# A nanobody against a Streptomyces DUF4982 domain-containing protein

The starting design is a 117-residue nanobody (VHH) that lies against the strands and adjoining loops of a DUF4982 domain-containing protein from Streptomyces.

Target sequence: MGPRHHFHLDARGHSVTVNVEGRRRGAVELLIDGKETGRADLRGRRPLLLCGELPTDPPVTVTVDVTLEPGAPRCVAVIDGAATPMPARPF

Starting design: QVQLQESGGGLVQPGGSLRLSCAASGSSISNKLVGWYRQAPGKQRELVAAINSYDSTAYADSVKGRFTISRDNAKNTVYLQMNSLKPEDTAVYYCTAIDPVTADTYWGQGTQVTVSS

Predicted structure:
């Protein structure tokens, strides 16, 4: 069982959460307002790009770029071309 | 500083293809998150496609299966191959580059794509 990482950001009045968990067949999950909207297998620990949709009017795409190495995982959220590092949060 | 120059836009008939180029200068894009956005008149700017430094990609649902983003680091250029074009794809297309460490963001000036019979 590998370590779990939790990233969180509030954007446009909505919560954006990225969970990184697992060891041998880990996963990255993207949640918008607590609902999973994207998921990718954590293969080879390569940086992963996921996208989801903020339920604004009109809806806005959020893209998350998850980097696993070197060091602790990092996560950047991009909305309309603007990037914001996502803080890691305790569980 | 990174400067971005889009090219390859133009007028094309429905069902046609275009390839957009985003040539970068001033710094390498090999470690950048690069995106294509588009904006039609009177509409909100929207993400089309993105590619990270490890070639992971994401696409808007409206273009999946028709558009392909790719990177050529030797030419310091990112491409958007647009196939099966529809009138709804008519927009100004913008390239972006983001340094994922500093969050610095760079935009090109845009290139017009018009899909009309």
């Amino acid at each position: 069982m590998g370590p779990r990482h939790h990233f969180h950001l509030d954007a446009r009045g909505h919560s954006v959460t990225v969970n990184v968990e697992g060891r041998r067949r880990g996963a990255v999950e993207l949640l918008i307002d607590g609902k999973e909207t994207g998921r990718a297998d954590l293969r080879g620990r390569r940086p992963l790009l996921l996208c989801g949709e903020l339920p604004t009017d009109p809806p806005v795409t959020v893209t998350v770029d998850v980097t696993l190495e070197p060091g602790a995982p990092r996560c950047v959220a991009v909305i309309d071309g603007a990037a914001t590092p996502m803080p890691a949060r305790p569980f | 500083q990174v400067q971005l120059q889009e090219s390859g836009g133009g007028l094309v008939q429905p069902g046609g293809s275009l390839r957009l180029s985003c040539a970068a200068s001033g710094s390498s894009i090999s470690n950048k998150l690069v995106g294509w956005y588009r904006q039609a008149p009177g509409k909100q700017r929207e993400l089309v496609a993105a590619i990270n430094s490890y070639d992971s990609t994401a696409y808007a649902d409206s273009v999946k299966g028709r558009f392909t983003i790719s990177r050529d680091n030797a030419k310091n250029t990112v491409y958007l191959q647009m196939n099966s074009l529809k009138p709804e794809d008519t927009a100004v297309y913008y390239c972006t580059a983001i340094d994922p460490v500093t969050a610095d963001t760079y935009w090109g000036q845009g290139t017009q794509v018009t899909v009309s019979s």

Numbering runs sequentially along each chain and follows no antibody scheme. All structures are computed, as is every judgment of whether a change strengthens, weakens or preserves binding; nothing here is measured.

The binder's CDR2 runs along the target from Arg46 to Cys51 and also reaches target Asp65, while CDR1 rests on target Leu49. CDR3 covers target Val78, Gly81 and Ala83. The framework takes part too: binder Tyr37 and Arg45 meet the target's Asp80–Gly81 loop, and binder Gln44 and Leu47 touch target Pro58 and Thr61, respectively.

Each trial makes one change to the current lead, initially the starting design, and is compared with it.

## CDR2 along the target's Arg46–Leu49 stretch

Trial 1 makes the change Y54H, and predicted binding is about the same. The binder's Tyr54 lies against target Arg46 and Pro47, whereas the smaller histidine keeps only Pro47. Binder Asn52 also picks up a contact with target Leu49. The tyrosine's contact with the arginine seems dispensable, and the starting design remains the current lead.

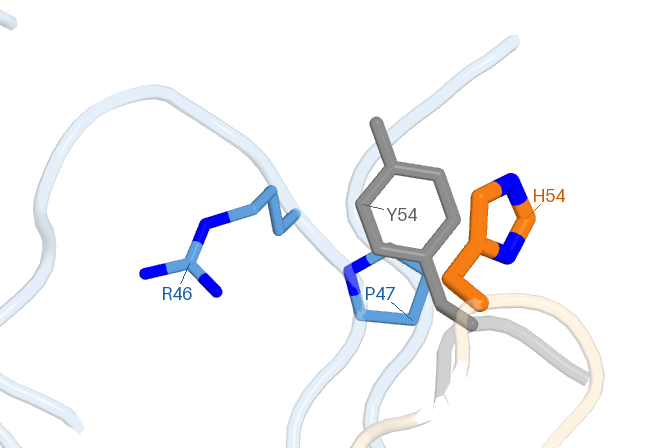
Close-up of Y54H with target Arg46 and Pro47, showing the old side chain in gray, the new one in orange and the target's residues in blue. In every panel, a dashed line is a polar contact in that particular model; the text follows the consensus of the predictions, so the two can differ.

Trial 2, Y54Q, leaves predicted binding essentially unchanged. Glutamine likewise touches target Pro47 without Arg46, so this position appears not to need an aromatic ring. Elsewhere, binder Ala103 gains target Pro85 and binder Ala58 loses target Cys51. The change is not kept.

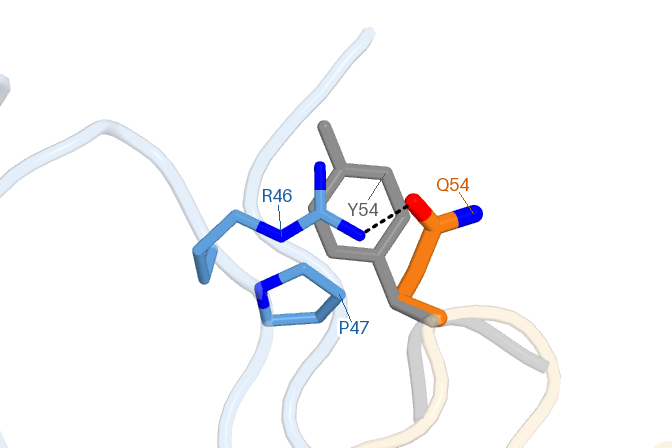
Close-up of Y54Q with target Arg46 and Pro47.

In trial 3, N52Y is predicted to impair binding severely. The binder's Asn52 hydrogen-bonds to target Asp65, but with tyrosine the complex has no reliable modelled arrangement, so there are no new contacts to compare. The long, rigid side chain may be too large to fit while offering the aspartate a hydrogen bond. Asn52 stays.

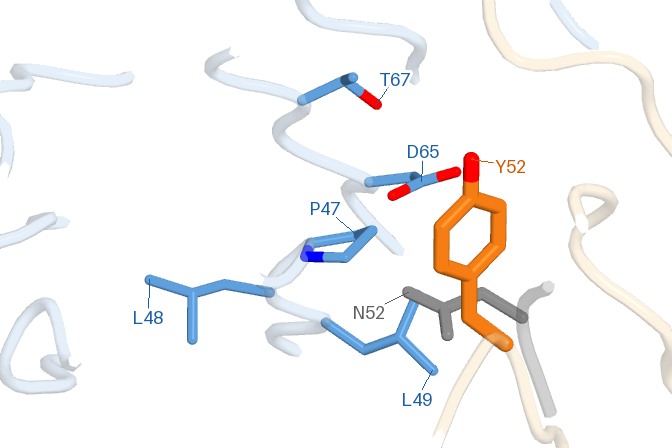
Close-up of N52Y with target Pro47, Leu48, Leu49, Asp65 and Thr67.

With T57V in trial 4, predicted binding holds steady. Threonine and valine have similar shapes, and both only graze target Leu49, so the hydroxyl probably contributes little. Binder Tyr54 loses its contact with target Arg46, and the current lead is unchanged.

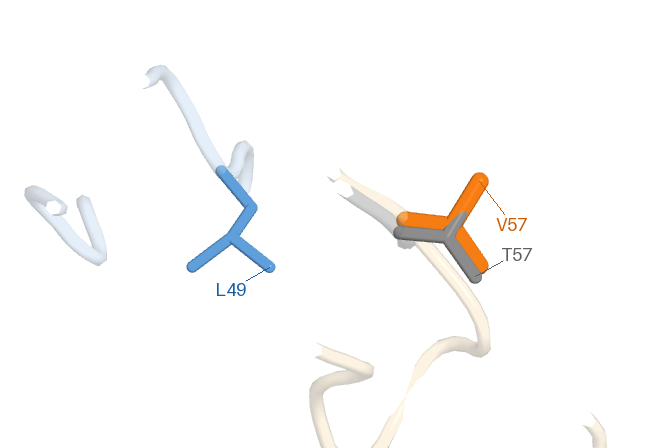
Close-up of T57V with target Leu49.

## CDR1, CDR2 and CDR3 across the target's strands

Trial 5 introduces L33N in CDR1, and predicted binding is weaker. The binder's Leu33 rests on target Leu49. Asparagine gives that up for a hydrogen bond to target Asp65, while binder Asn52 gains a contact with Leu49. A polar amide probably suits this partly hydrophobic spot poorly, as the cost of shedding its water can outweigh a new hydrogen bond. Leu33 is retained.

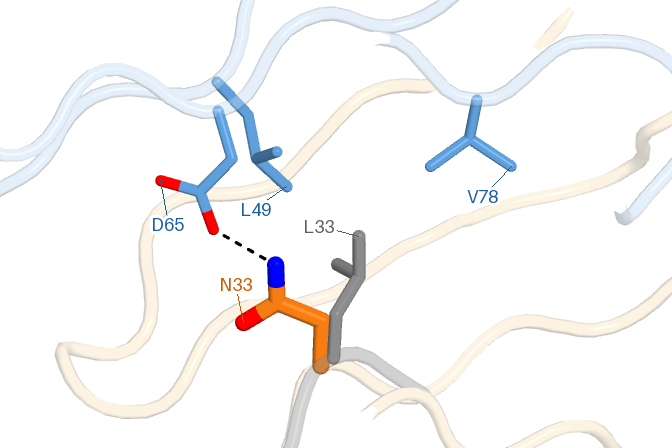
Close-up of L33N with target Leu49, Asp65 and Val78.

S56L, the CDR2 change in trial 6, is predicted to impair binding. The binder's Ser56 hydrogen-bonds to the backbone of target Leu49. Leucine has no hydroxyl for this and leans on target Leu48 instead. Neither that contact nor a new one between binder Ala103 and target Pro85 appears to make up for the lost bond, and the change is dropped.

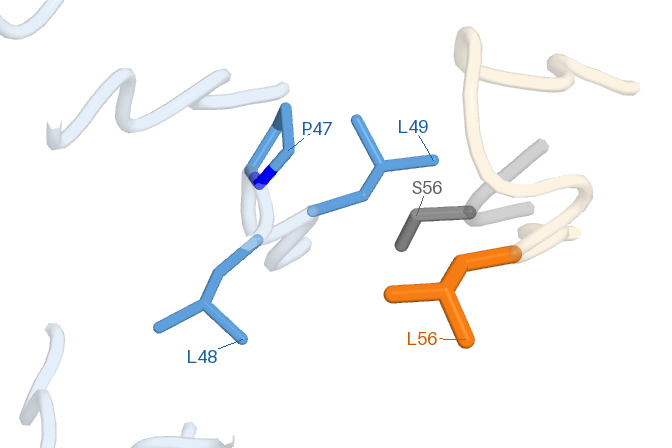
Close-up of S56L with target Pro47, Leu48 and Leu49.

Trial 7 tests I98L in CDR3, with no real difference in predicted binding. Leucine covers target Val78 and Ala83 just as isoleucine does, suggesting that this nonpolar patch accepts either branching pattern. In CDR2, binder Asn52 gains target Leu49 and binder Tyr54 loses target Arg46. The current lead keeps Ile98.

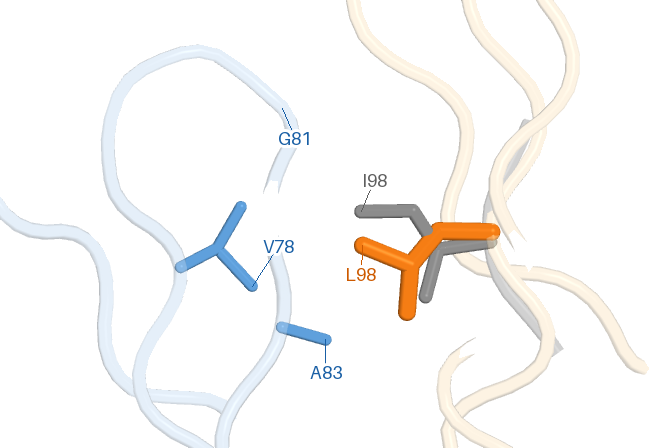
Close-up of I98L with target Val78, Gly81 and Ala83.

Predicted binding is comparable after N52H in trial 8. Histidine preserves the hydrogen bond to target Asp65 and also presses against that residue and target Pro47 and Leu49. Binder Ser56 moves its hydrogen bond from the backbone of target Leu49 to that of Pro47. Smaller contacts trade off: binder Leu33 and Ala103 gain target Asp65 and Pro85, while binder Gln44 and Ala58 lose target Pro58 and Cys51. The site evidently admits a compact polar ring, though the change is not carried forward.

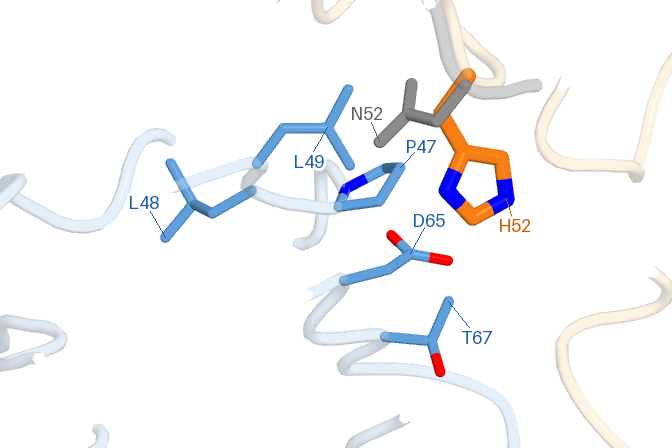
Close-up of N52H with target Pro47, Leu48, Leu49, Asp65 and Thr67.

In trial 9, I98F makes predicted binding weaker. The phenylalanine still reaches target Ala83 but meets Val76 in place of Val78. Binder Ala103 loses its contact with target Ala83, and binder Tyr54 loses target Arg46. Since leucine is tolerated here, the likely problem is the ring's bulk and flat shape. The change is discarded.

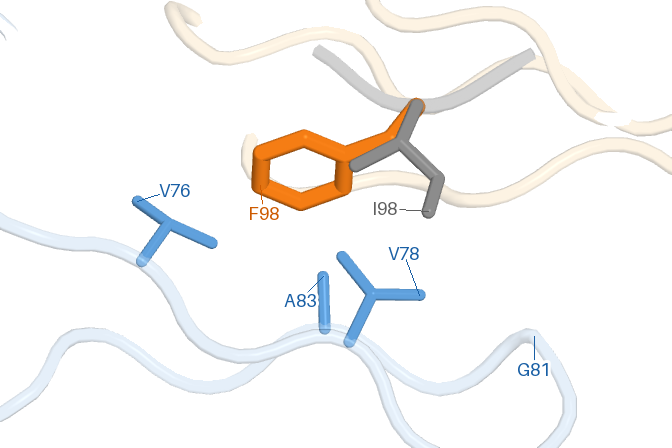
Close-up of I98F with target Val76, Val78, Gly81 and Ala83.

## The flanks of CDR2

Trial 10, I51K, has a neutral effect on predicted binding. Both side chains make only glancing contact with target Leu49, which may be why the added charge matters so little. Binder Asn52 gains target Leu49, while binder Tyr54 and Ala58 lose target Arg46 and Cys51. Ile51 stays.

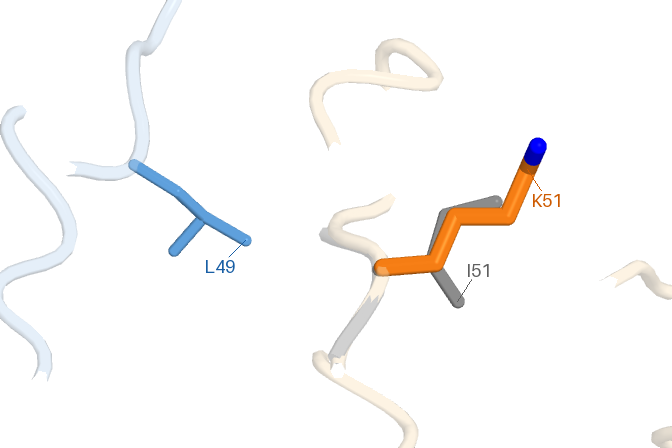
Close-up of I51K with target Leu49.

Y59F in trial 11 preserves predicted binding. With or without its hydroxyl, the ring scarcely reaches target Cys51, and no other contacts shift. The starting design is still the current lead.

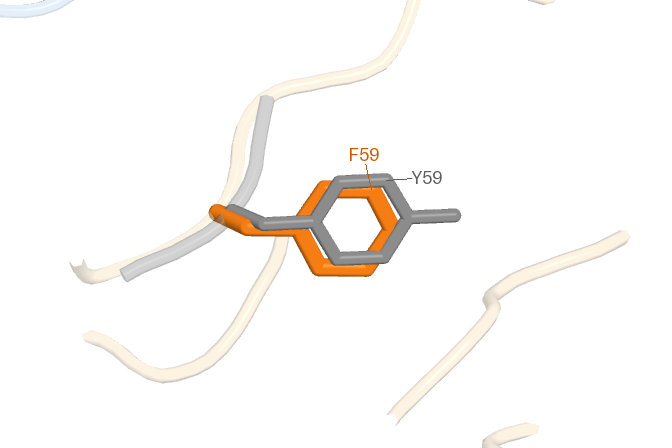
Close-up of Y59F, with no target residue near enough to be drawn.

## CDR3 and CDR1 around target Asp65, Val76 and Val78

Trial 12 makes the change P100L, and predicted binding is stronger. The binder's Pro100 only brushes target Asp65 and Val76, whereas leucine settles against both. Its neighbours rearrange: binder Leu33 gains target Val78, binder Ile98 leaves target Val78 and Ala83 for Gly81, and binder Thr105 adds packing against Gly81. The longer nonpolar side chain probably fills space that proline leaves open, and removing the proline ring may also let the loop adjust. This design becomes the current lead.

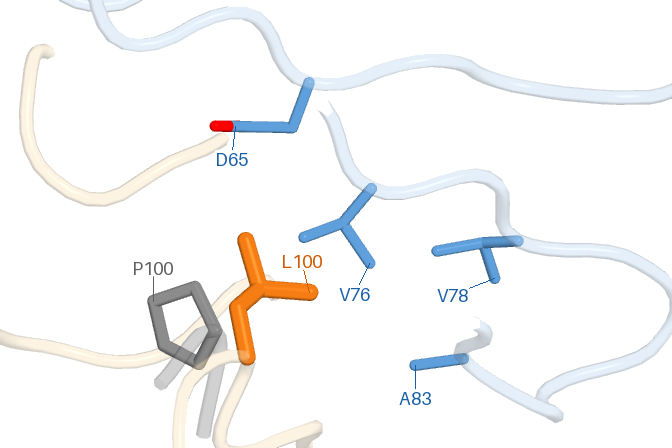
Close-up of P100L with target Asp65, Val76, Val78 and Ala83.

In trial 13, L33V leaves predicted binding about where it is. The shorter valine loses target Leu49 and Val78 and just grazes Asp65. Binder Ile98 returns to target Val78, which may compensate, while binder Ala58 loses target Leu49. Taken with L33N, this suggests that nonpolar character matters more than reach at position 33, although the two changes are made in different leads. Leu33 remains.

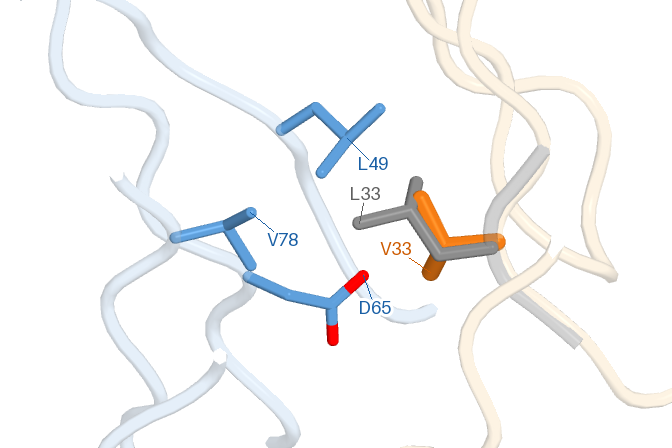
Close-up of L33V with target Leu49, Asp65 and Val78.

V101E, in trial 14, makes no appreciable difference to predicted binding. Neither valine nor glutamate holds a lasting contact with the target, so the new charge probably stays in solvent. The change is not adopted.

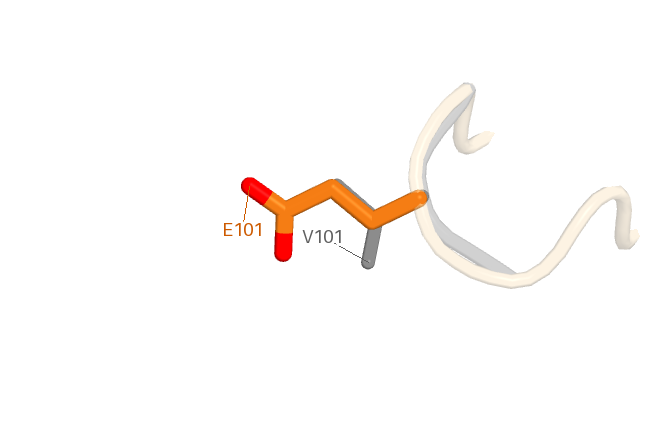
Close-up of V101E, with no target residue near enough to be drawn.

## CDR2 beside target Arg46, Pro47 and Leu49

In trial 15, Y54G is predicted to improve binding. In the current lead, binder Tyr54 touches only target Pro47. Glycine gives up that contact, and its backbone hydrogen-bonds to target Arg46. Binder Asn52 now rests on target Pro47, and the backbone of binder Leu100 gains a hydrogen bond to target Arg74. Histidine and glutamine brought no gain in the starting design, so the benefit may come from glycine's flexibility and lack of a side chain, which could let the loop sit closer. The current lead now carries P100L+Y54G.

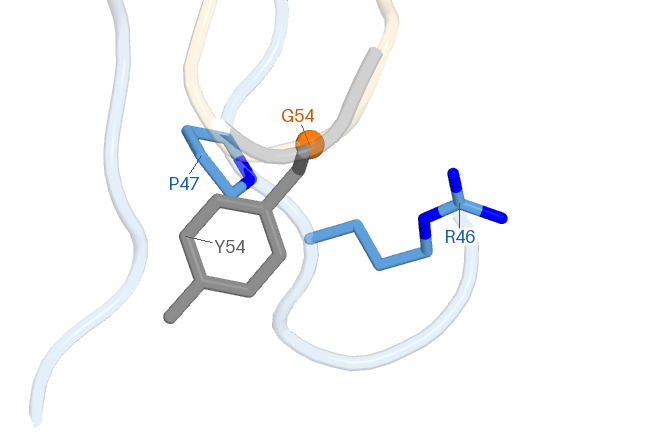
Close-up of Y54G with target Arg46 and Pro47.

Trial 16 tests I51V, and predicted binding is effectively the same. Valine, like isoleucine, has only marginal contact with target Leu49, and the surrounding contacts hold. The current lead stands.

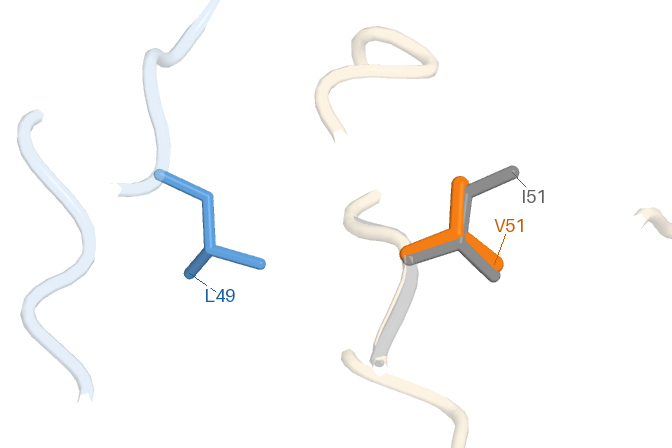
Close-up of I51V with target Leu49.

Trial 17 repeats S56L in the current lead, and predicted binding is weaker. Here the binder's Ser56 touches target Leu48 and Leu49 as well as hydrogen-bonding to the Leu49 backbone. Leucine keeps only the Leu48 contact, and binder Asn52 shifts from target Pro47 to Leu49. The same result in two settings suggests that the edge of this strand calls for a small hydrogen-bonding side chain. Ser56 is kept.

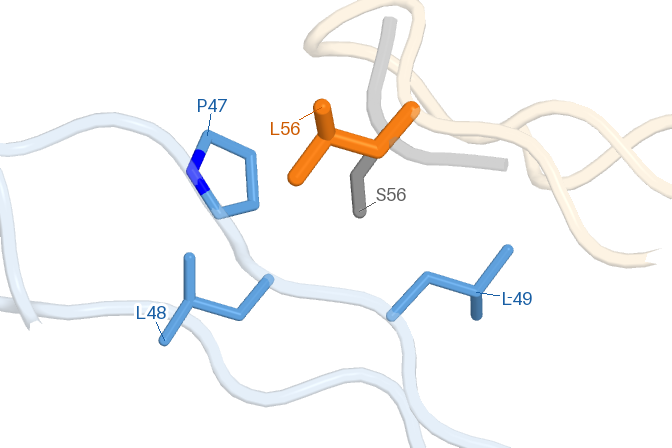
Close-up of S56L with target Pro47, Leu48 and Leu49.

With I51L in trial 18, predicted binding stays level. Leucine too only skims target Leu49, consistent with position 51 contributing little to the interface. The current lead does not change.

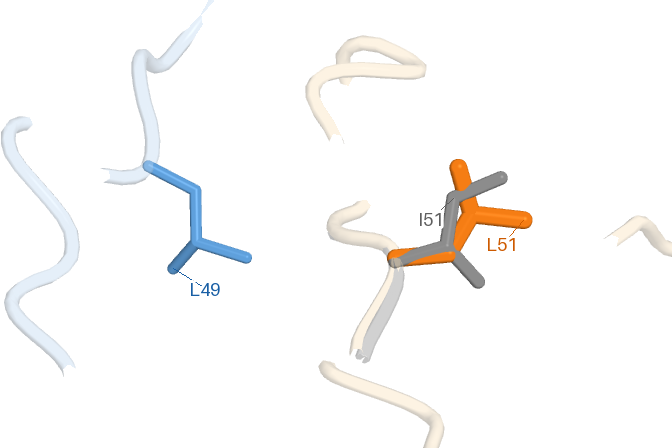
Close-up of I51L with target Leu49.

## The resulting complex

The best design overall is Y54G+P100L. Its predicted binding is much stronger than that of the starting design, and its interface is modelled with confidence.

Final design: QVQLQESGGGLVQPGGSLRLSCAASGSSISNKLVGWYRQAPGKQRELVAAINSGDSTAYADSVKGRFTISRDNAKNTVYLQMNSLKPEDTAVYYCTAIDLVTADTYWGQGTQVTVSS

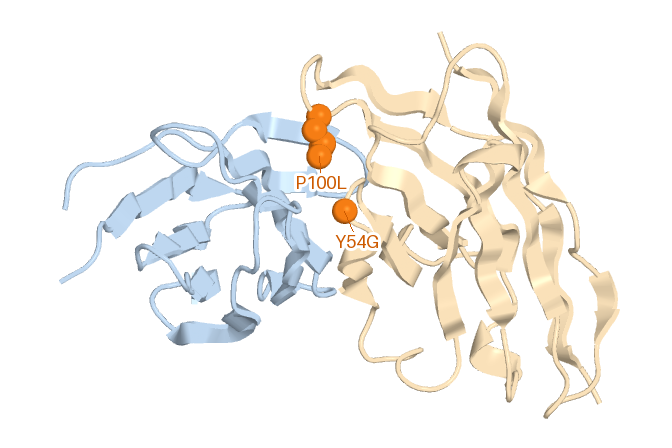
The whole final complex, with the target in pale blue, the binder in pale orange and the side chains that differ from the start as orange spheres.

## What the target wants from a binder

Along the target's Arg46–Leu49 stretch, the predictions favor a compact CDR2 that makes hydrogen bonds involving the backbone. Glycine at binder position 54 bonds to target Arg46, and serine at 56 to target Leu49. Position 52 suits a modest polar side chain, asparagine or histidine, that can bond to target Asp65.

On the strand surface, the predictions favor aliphatic side chains: leucine at binder position 100 against target Asp65 and Val76, leucine or valine at 33, and isoleucine or leucine at 98. Binder positions 51, 57, 59 and 101 tolerate the changes tried but offer no predicted gain.

Other contacts persist from the start but are untested. Binder Tyr37 and Thr105 hydrogen-bond to the backbone of target Gly81, binder Arg45 forms a salt bridge with target Asp80, and binder Gln44, Leu47 and Ala58 add packing. Also untested is binder Asp61, which ends up near the like-charged target Glu53.

The predictions argue against asparagine at binder position 33, leucine at 56, phenylalanine at 98 and, above all, tyrosine at 52.